The target was NADH-quinone oxidoreductase subunit C from a Candidatus Bathyarchaeota archaeon.

Target sequence: MQEGGATEDISPEKRLAEEVKILLGGKCLEANPSRPRRLFIRVKAEDYKEAVRRLVEDKGIIHISTITGVDTGKEIEILTHLFGRGVELTVTTALPREDPRIESITDILPGAAFYEREVYDLLGVRFEGHPNLKRVLLPDDWPEGVYPLRKDYKPGRGPREG

Starting nanobody, numbered sequentially along the chain: QVQLVESGGGLVQAGGSLRLSCAASGFTRTIRIFWWYRQAPGKEREWVAAIYVLNDSTWYADSVKGRFTISRDNAKNTVYLQMNSLKPEDTAVYYCNVFVYSLEEGPDRYWGQGTQVTVSA

Predicted starting complex, target first:
């Protein structure tokens, strides 16, 4: 019998999923290692920053690839794409479409700063605690309160929609 | 070196079509958005179309909705503007613009040199 625990026999994304479930407990609403080297987890918005903090500090998930937002029509989903231990880990959470707000993670991962501004510009999500949450992508004369990735903007988007 | 090379402009009759291209090369930063802008004689430069690289979402100025289509070639960092049902008021210099970002270098914008589109009555 060679050395090794039960975790040596499973893929890194499945091992990380089990570790995340233990780490976050009831705050981990889903952990889905459905693809090789990819893990999706879901948390409530109020648990998002602490979840990211624990992943960075306790699990070696120390790189940020991007932050994306999706307007589903009912809510705005935030997808924070991290990388560590050979796994792409996406932390997902959902915000109300009216006045969407969430804590910034820039104090944990300074590289998040631009990506949070991108989501702010395109979807109107406010990242509380961001050191400089200002328009970065959209032109200076873009109307205030108009967010091009929102579903209610879509009726006027262009020929593929109309 | 960073290049934005626009092509496809010209003279066309009202009701006609043109397809503009903008090829982007030499960038060390990731392109986040391609924009098409235009500037008519005596007017300020205005955006007309955009495509967000991450998911190919597009949006258009009201003046061109339903007539213009922005698209891109994922493999070549090239963006297109298909312009249909052209009107004399579409006469302008059309500019490609890219917004780029990387952690190492930060954000920036680049402009093409422009291509003339002239729509005759």
């Amino acid at each position: 019998m060679q050395e090794g625990g039960a975790t040596e026999d499973i893929s890194p994304e499945k091992r990380l999923a089990e570790e995340v479930k233990i780490l976050l407990g009831g705050k981990c609403l889903e952990a889905n290692p459905s693809r090789p080297r990819r893990l999706f987890i879901r948390v409530k918005a109020e648990d998002y920053k602490e979840a990211v903090r624990r992943l960075v500090e306790d699990k070696g998930i120390i790189h940020i690839s991007t932050i994306t937002g999706v307007d589903t029509g009912k809510e705005i989903e935030i997808l924070t794409h991290l990388f560590g231990r050979g796994v792409e880990l996406t932390v997902t959470t959902a915000l109300p479409r009216e006045d969407p707000r969430i804590e910034s993670i820039t104090d944990i991962l300074p590289g998040a700063a631009f990506y949070e501004r991108e989501v702010y510009d395109l979807l109107g999500v406010r990242f509380e605690g961001h050191p400089n949450l200002k328009r970065v992508l959209l032109p200076d004369d873009w109307p205030e309160g108009v967010y091009p990735l929102r579903k209610d903007y879509k009726p006027g988007r262009g020929p593929r929609e109309g | 070196q960073v290049q934005l090379v626009e092509s496809g402009g010209g003279l066309v009759q009202a009701g006609g079509s043109l397809r503009l291209s903008c090829a982007a090369s030499g960038f060390t930063r990731t392109i986040r958005i391609f924009w098409w802008y235009r500037q008519a004689p005596g007017k300020e430069r205005e955006w007309v179309a955009a495509i967000y690289v991450l998911n190919d979402s597009t949006w258009y100025a009201d003046s061109v909705k339903g007539r213009f289509t922005i698209s891109r070639d994922n493999a070549k960092n090239t963006v297109y503007l298909q312009m249909n049902s052209l009107k004399p008021e579409d006469t302008a210099v059309y500019y490609c613009n890219v917004f780029v970002y990387s952690l190492e270098e930060g954000p920036d914008r680049y402009w093409g040199q422009g291509t003339q589109v002239t729509v005759s009555a």

All structures were computed, and every change in binding reflects a model's prediction of the interface rather than a measurement.

Consider first the binder mutations Ser57Arg, Phe99Thr and Tyr101Ile, which together worsened predicted binding. In CDR3, Phe99 had lain against target Phe114, Val136 and Leu137, but threonine kept only Leu137. Isoleucine at 101 held target Phe114 and lost Tyr115. Arg57 in CDR2 improved contact with target Leu149, but this apparently could not offset removing both aromatic rings from a hydrophobic surface. The starting nanobody was kept.

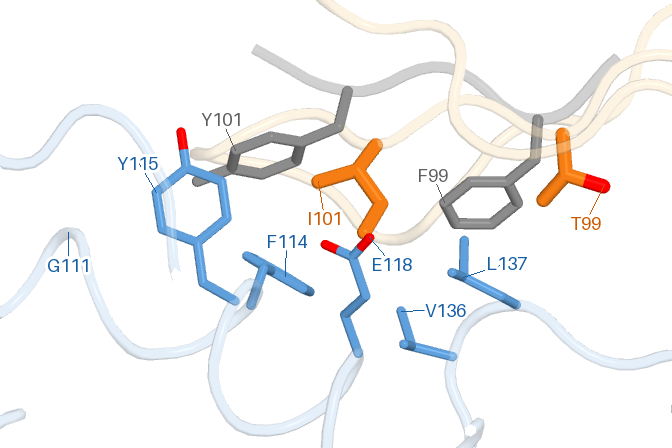
Tyr101Ile and Phe99Thr near target Phe114, Tyr115 and Leu137, with old side chains gray, new ones orange and target residues blue. Each close-up shows one of several predicted models, with close polar atoms joined by dashes; the description keeps to bonds found in a majority of the models.

Carrying Arg32Gln, Ser57Thr and Phe99Leu, the binder formed a far weaker predicted interaction than the starting design. The model could not place it reliably, so only the old contacts offered clues. Arg32 in CDR1 had rested on target Phe114 and Tyr115 and formed a salt bridge with Glu118. Neutral glutamine cannot supply that charge pairing, a plausible cost, though not separable from the other mutations.

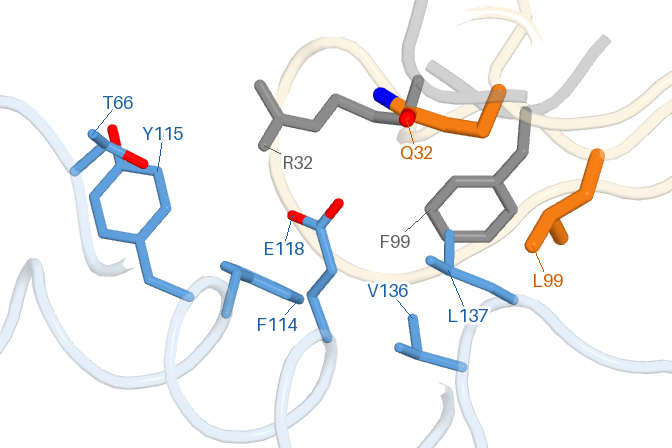
Arg32Gln and Phe99Leu beside target Phe114, Tyr115, Glu118 and Leu137.

Tyr52Leu, Tyr101Arg and Leu103Pro rendered the binder much less potent in the prediction, again without a dependable pose. Tyr52 in CDR2 had hydrogen-bonded to target Glu118 while packing against Leu122 and Leu149, and leucine has no hydroxyl for that bond. The trial also replaced the Tyr101 ring with a charged chain and put a backbone-restricting proline where Leu103 had met target Gly111.

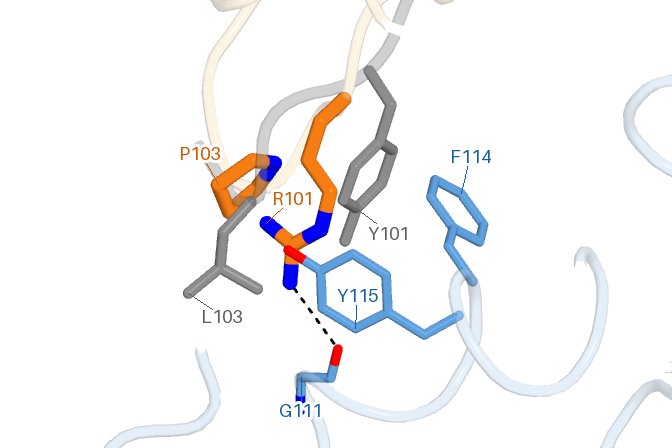
Tyr101Arg and Leu103Pro with target Gly111, Phe114 and Tyr115.

Arg32Asp with Phe99His: a far worse predicted binder, with no trustworthy placement on the target. In the original pose, aspartate would put a negative charge near target Glu118, potentially turning attraction into repulsion. Histidine would also bring a more polar ring to the hydrophobic patch that Phe99 had covered.

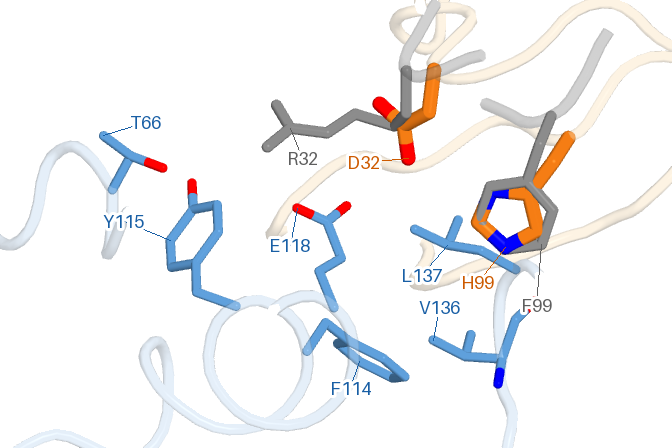
Arg32Asp and Phe99His shown with target Phe114, Glu118, Val136 and Leu137.

Consider next Leu54Pro and Phe99Val, which improved predicted binding. Pro54 in CDR2 only grazed target Thr68, where leucine had packed, and Val99 retained only Leu137. However, the pose shifted: binder Tyr52 reached target Leu137, and binder Ser57 and Trp59 settled against Leu149. Better seating of CDR2 may have outweighed the lost contacts, though neither mutation could be credited alone. Both were carried forward in what became the best design so far.

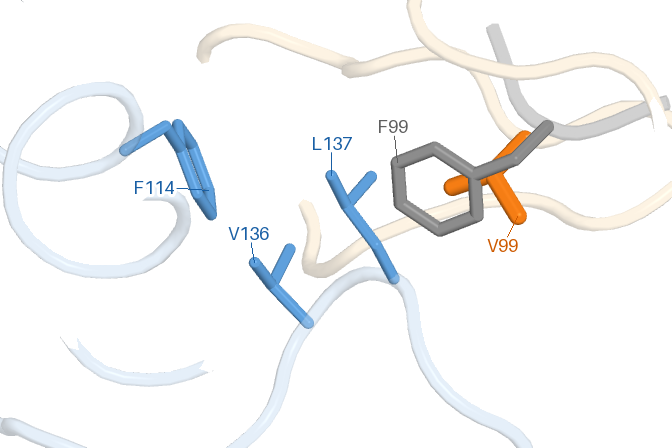
Phe99Val next to target Phe114, Val136 and Leu137.

With Tyr52Lys, Trp59Val and Glu105Leu, the modelled interaction was much weaker than that of the best design so far. Lys52 made a salt bridge with target Glu118, but Val59 kept only Pro148, whereas tryptophan had also covered Leu122, Leu149 and Tyr153. Leu105 in CDR3 made no lasting contact. The pose moved, and binder Tyr101 lost a hydrogen bond to target Glu118. The new salt bridge seemingly could not replace broad aromatic packing.

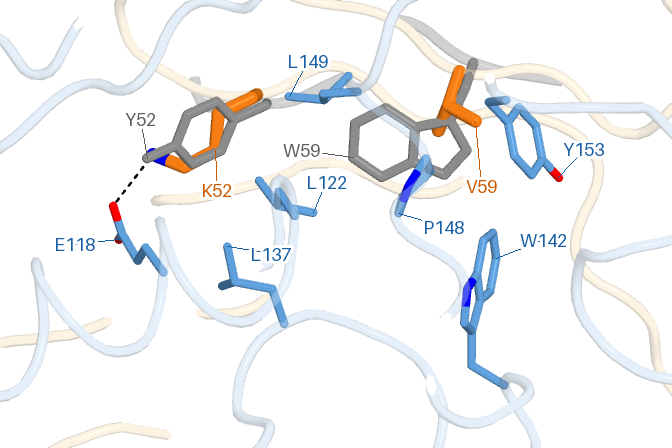
Tyr52Lys and Trp59Val among target Glu118, Leu122, Pro148, Leu149 and Tyr153.

Arg32Gln and Val99Pro left the binder far less potent by prediction. In the best design so far, Arg32 hydrogen-bonded to target Thr66, leaned on Tyr115 and paired with Glu118. Glutamine offered only a hydrogen bond to Glu118. Pro99 still touched target Leu137, so the visible damage lay mainly at position 32, although proline might also have strained the CDR3 backbone.

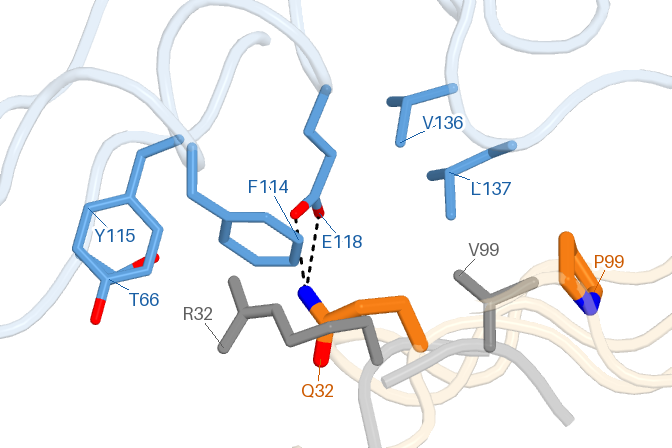
Arg32Gln and Val99Pro with target Thr66, Tyr115, Glu118 and Leu137.

Arg32Tyr with Ser57Ile: much poorer computed binding. Tyr32 lay against target Phe114 and Glu118 but made neither the salt bridge nor the hydrogen bond to Thr66. Ile57 contacted target Leu149, as serine had. The pose shifted, and binder Tyr101 also let go of target Glu118. Bulk at position 32 appeared to be a poor substitute for arginine's polar interactions.

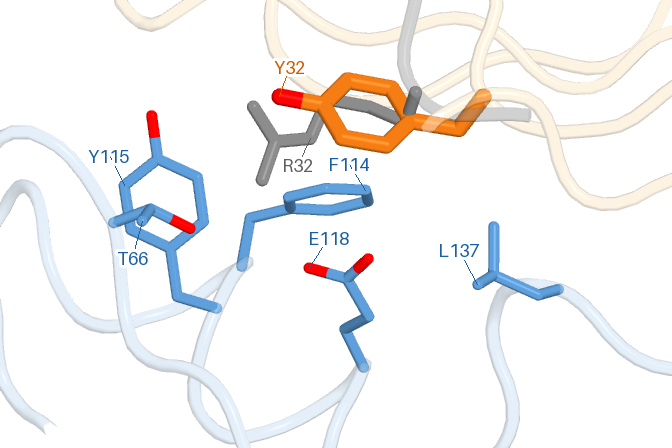
Arg32Tyr near target Thr66, Phe114, Tyr115 and Glu118.

Now consider Tyr52Arg and Val53Ile, which sharply worsened predicted binding. Neither side chain at 53 steadily touched the target, which directed suspicion toward position 52. Arginine there formed a salt bridge with target Glu118 and kept Leu122 but lost Leu137, while binder Arg32 lost its hydrogen bond to target Thr66. As with lysine, a complementary charge did not appear to replace tyrosine's flat ring and hydroxyl.

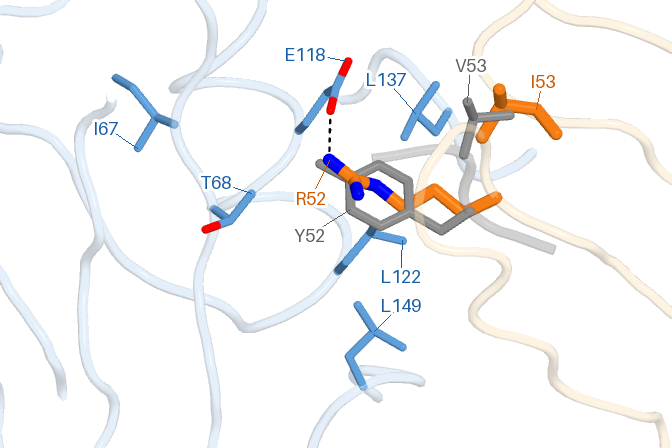
Tyr52Arg and Val53Ile with target Glu118, Leu122 and Leu137.

Carrying Pro107Met and Arg109Trp in CDR3, the binder formed a predicted interaction that roughly matched that of the best design so far. Met107 kept target Phe114 but lost Val136, and Trp109 gave up arginine's hydrogen bond to the backbone of target Leu137. Binder Tyr101 lost its hold on target Glu118. New packing, of binder Arg32 on target Phe114 and binder Trp59 on target Leu138, may have compensated. Neither mutation was retained.

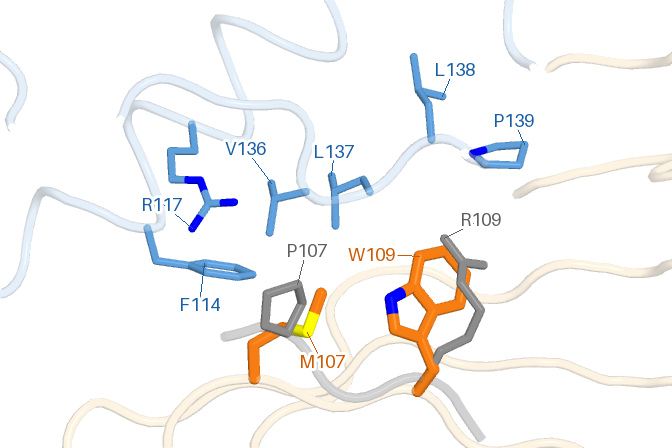
Pro107Met and Arg109Trp beside target Phe114, Val136 and Leu137.

Arg32Ile and Trp59Gln made the binder far less potent in the model, and it adopted a different pose. Ile32 now lay on target Leu149, away from arginine's former partners, while Gln59 merely brushed target Trp142 and Pro143. Losing both the salt bridge and the large tryptophan ring probably left too little to fix the original orientation.

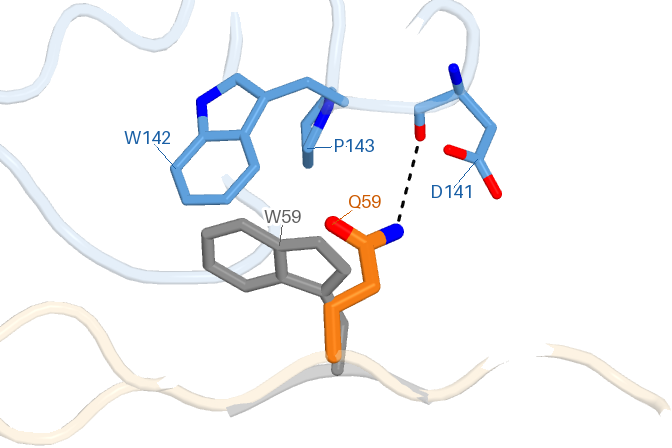
Trp59Gln near target Asp141, Trp142 and Pro143, with the old binder laid onto the new pose.

Ile33Leu with Pro54Arg: a worse predicted binder. Leu33 in CDR1 preserved the contact with target Leu137, and Arg54 gained packing on target Thr68 and a hydrogen bond to His81. Elsewhere, however, binder Arg32, Tyr52 and Ser57 lost target Tyr115, Leu137 and Leu149, respectively. The local gain may have come at the expense of how the neighboring residues sat.

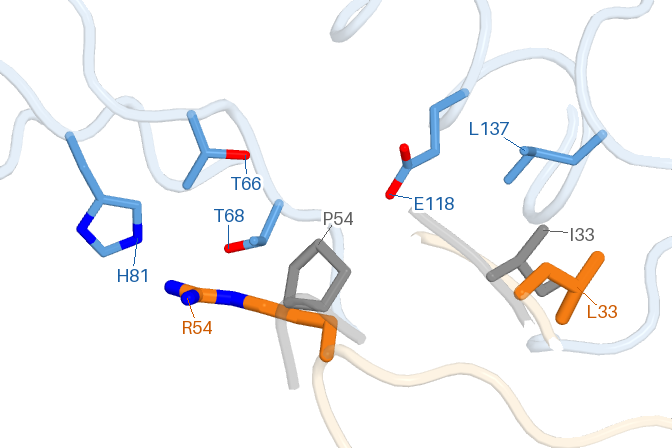
Pro54Arg and Ile33Leu with target Thr68, His81 and Leu137.

Consider Ser57Ile and Val99Ile, which left predicted binding about the same. The new side chains kept their old partners, target Leu149 and Leu137 respectively, while small gains and losses occurred elsewhere. The extra hydrophobic bulk brought no evident benefit and was not kept. Because Ser57Ile was tolerated here, Arg32Tyr became the likelier cause of the large drop when those two were combined.

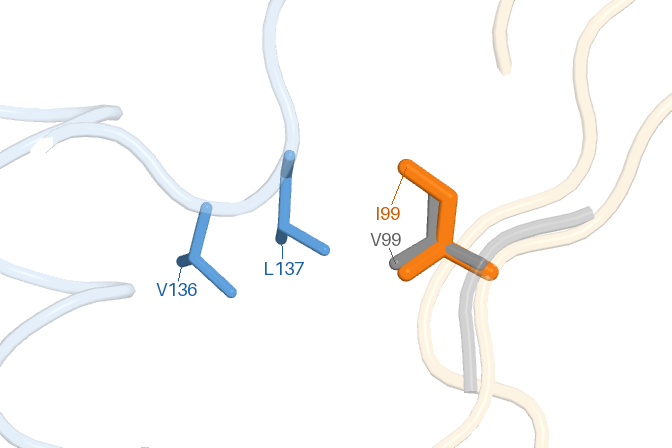
Val99Ile against target Val136 and Leu137.

Carrying Ile33Val, Val100Ala and Leu103Glu, the binder formed a stronger predicted interaction than the best design so far. Val33 stayed on target Leu137, which binder Arg32 now also reached, perhaps because the smaller neighbor left room. In CDR3, Glu103 touched target Gly111, where leucine no longer made steady contact, and position 100 stayed off the target. These modest changes did not reveal which mutation mattered. All three were carried forward.

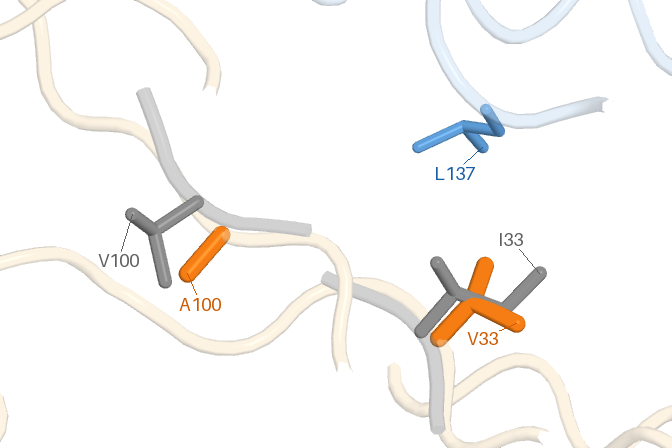
Ile33Val and Val100Ala shown with target Leu137.

Arg32Lys and Tyr52Asp rendered the binder much less potent in the prediction, and no reliable pose emerged. Lysine kept the positive charge but lacked the branched guanidinium group that let arginine bond to both target Thr66 and Glu118. Aspartate removed tyrosine's ring and would place an acid near target Glu118. With both changed, lysine's own effect remained unknown.

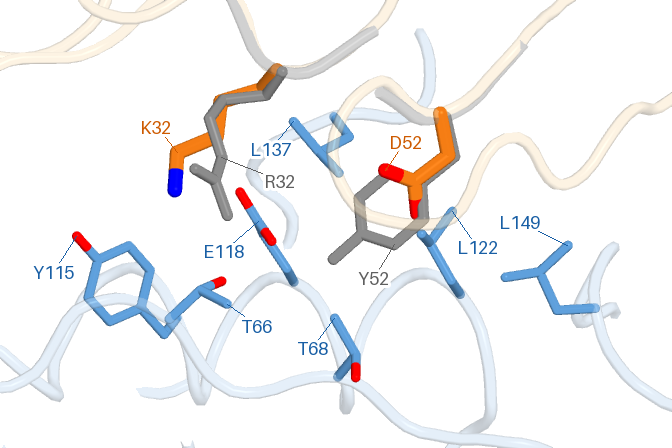
Tyr52Asp and Arg32Lys laid onto the earlier design's pose, near target Thr66, Glu118 and Leu122.

Arg32Asn, Tyr52Asn and Arg109Gln: a far worse predicted binder, which the model could not position with confidence. Asparagine can form hydrogen bonds, but it is short and neutral, and probably could reproduce neither Arg32's salt bridge nor Tyr52's packing. Arg109 had been replaced earlier without an overall loss, so positions 32 and 52 were the stronger suspects.

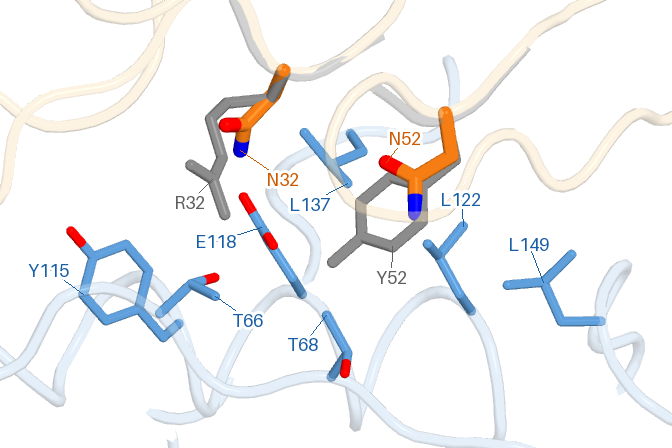
Tyr52Asn and Arg32Asn laid onto the earlier design's pose, with target Thr66, Tyr115, Glu118 and Leu137.

The best design overall combined Ile33Val, Leu54Pro, Phe99Val, Val100Ala and Leu103Glu. Its interface was modelled with confidence, and its predicted binding was far better than that of the starting nanobody.

Final sequence: QVQLVESGGGLVQAGGSLRLSCAASGFTRTIRVFWWYRQAPGKEREWVAAIYVPNDSTWYADSVKGRFTISRDNAKNTVYLQMNSLKPEDTAVYYCNVVAYSEEEGPDRYWGQGTQVTVSA

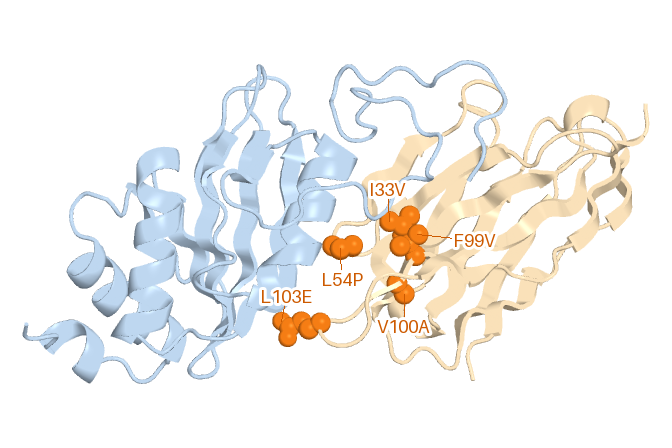
The whole final complex, with the target pale blue, the binder pale orange and side chains that differ from the start as orange spheres.

Taken together, the predictions favored a binder that surrounded target Glu118 with polar partners while covering the hydrophobic surface beside it. Binder Arg32 supplied the salt bridge and a hydrogen bond to target Thr66. Binder Tyr52 and Tyr101 each hydrogen-bonded to Glu118, with the first ring on target Leu122 and Leu137 and the second on Phe114, Tyr115 and Val136. Binder Trp59 spread across target Leu122, Trp142, Pro148 and Leu149. Binder Trp35 and Trp47 also met target Trp142, though their importance was never tested.

Around these anchors, the predictions favored compact side chains: valine at binder positions 33 and 99 against target Leu137, and proline at 54, although each arrived alongside other mutations. Binder positions 57, 107 and 109 tolerated some substitution without gain. What the predictions argued against was replacing Arg32, giving up the aromatic rings at 52, 59 or 101, or bringing an acidic side chain toward target Glu118. An added salt bridge or hydrogen bond did not improve predicted binding when the surrounding packing suffered.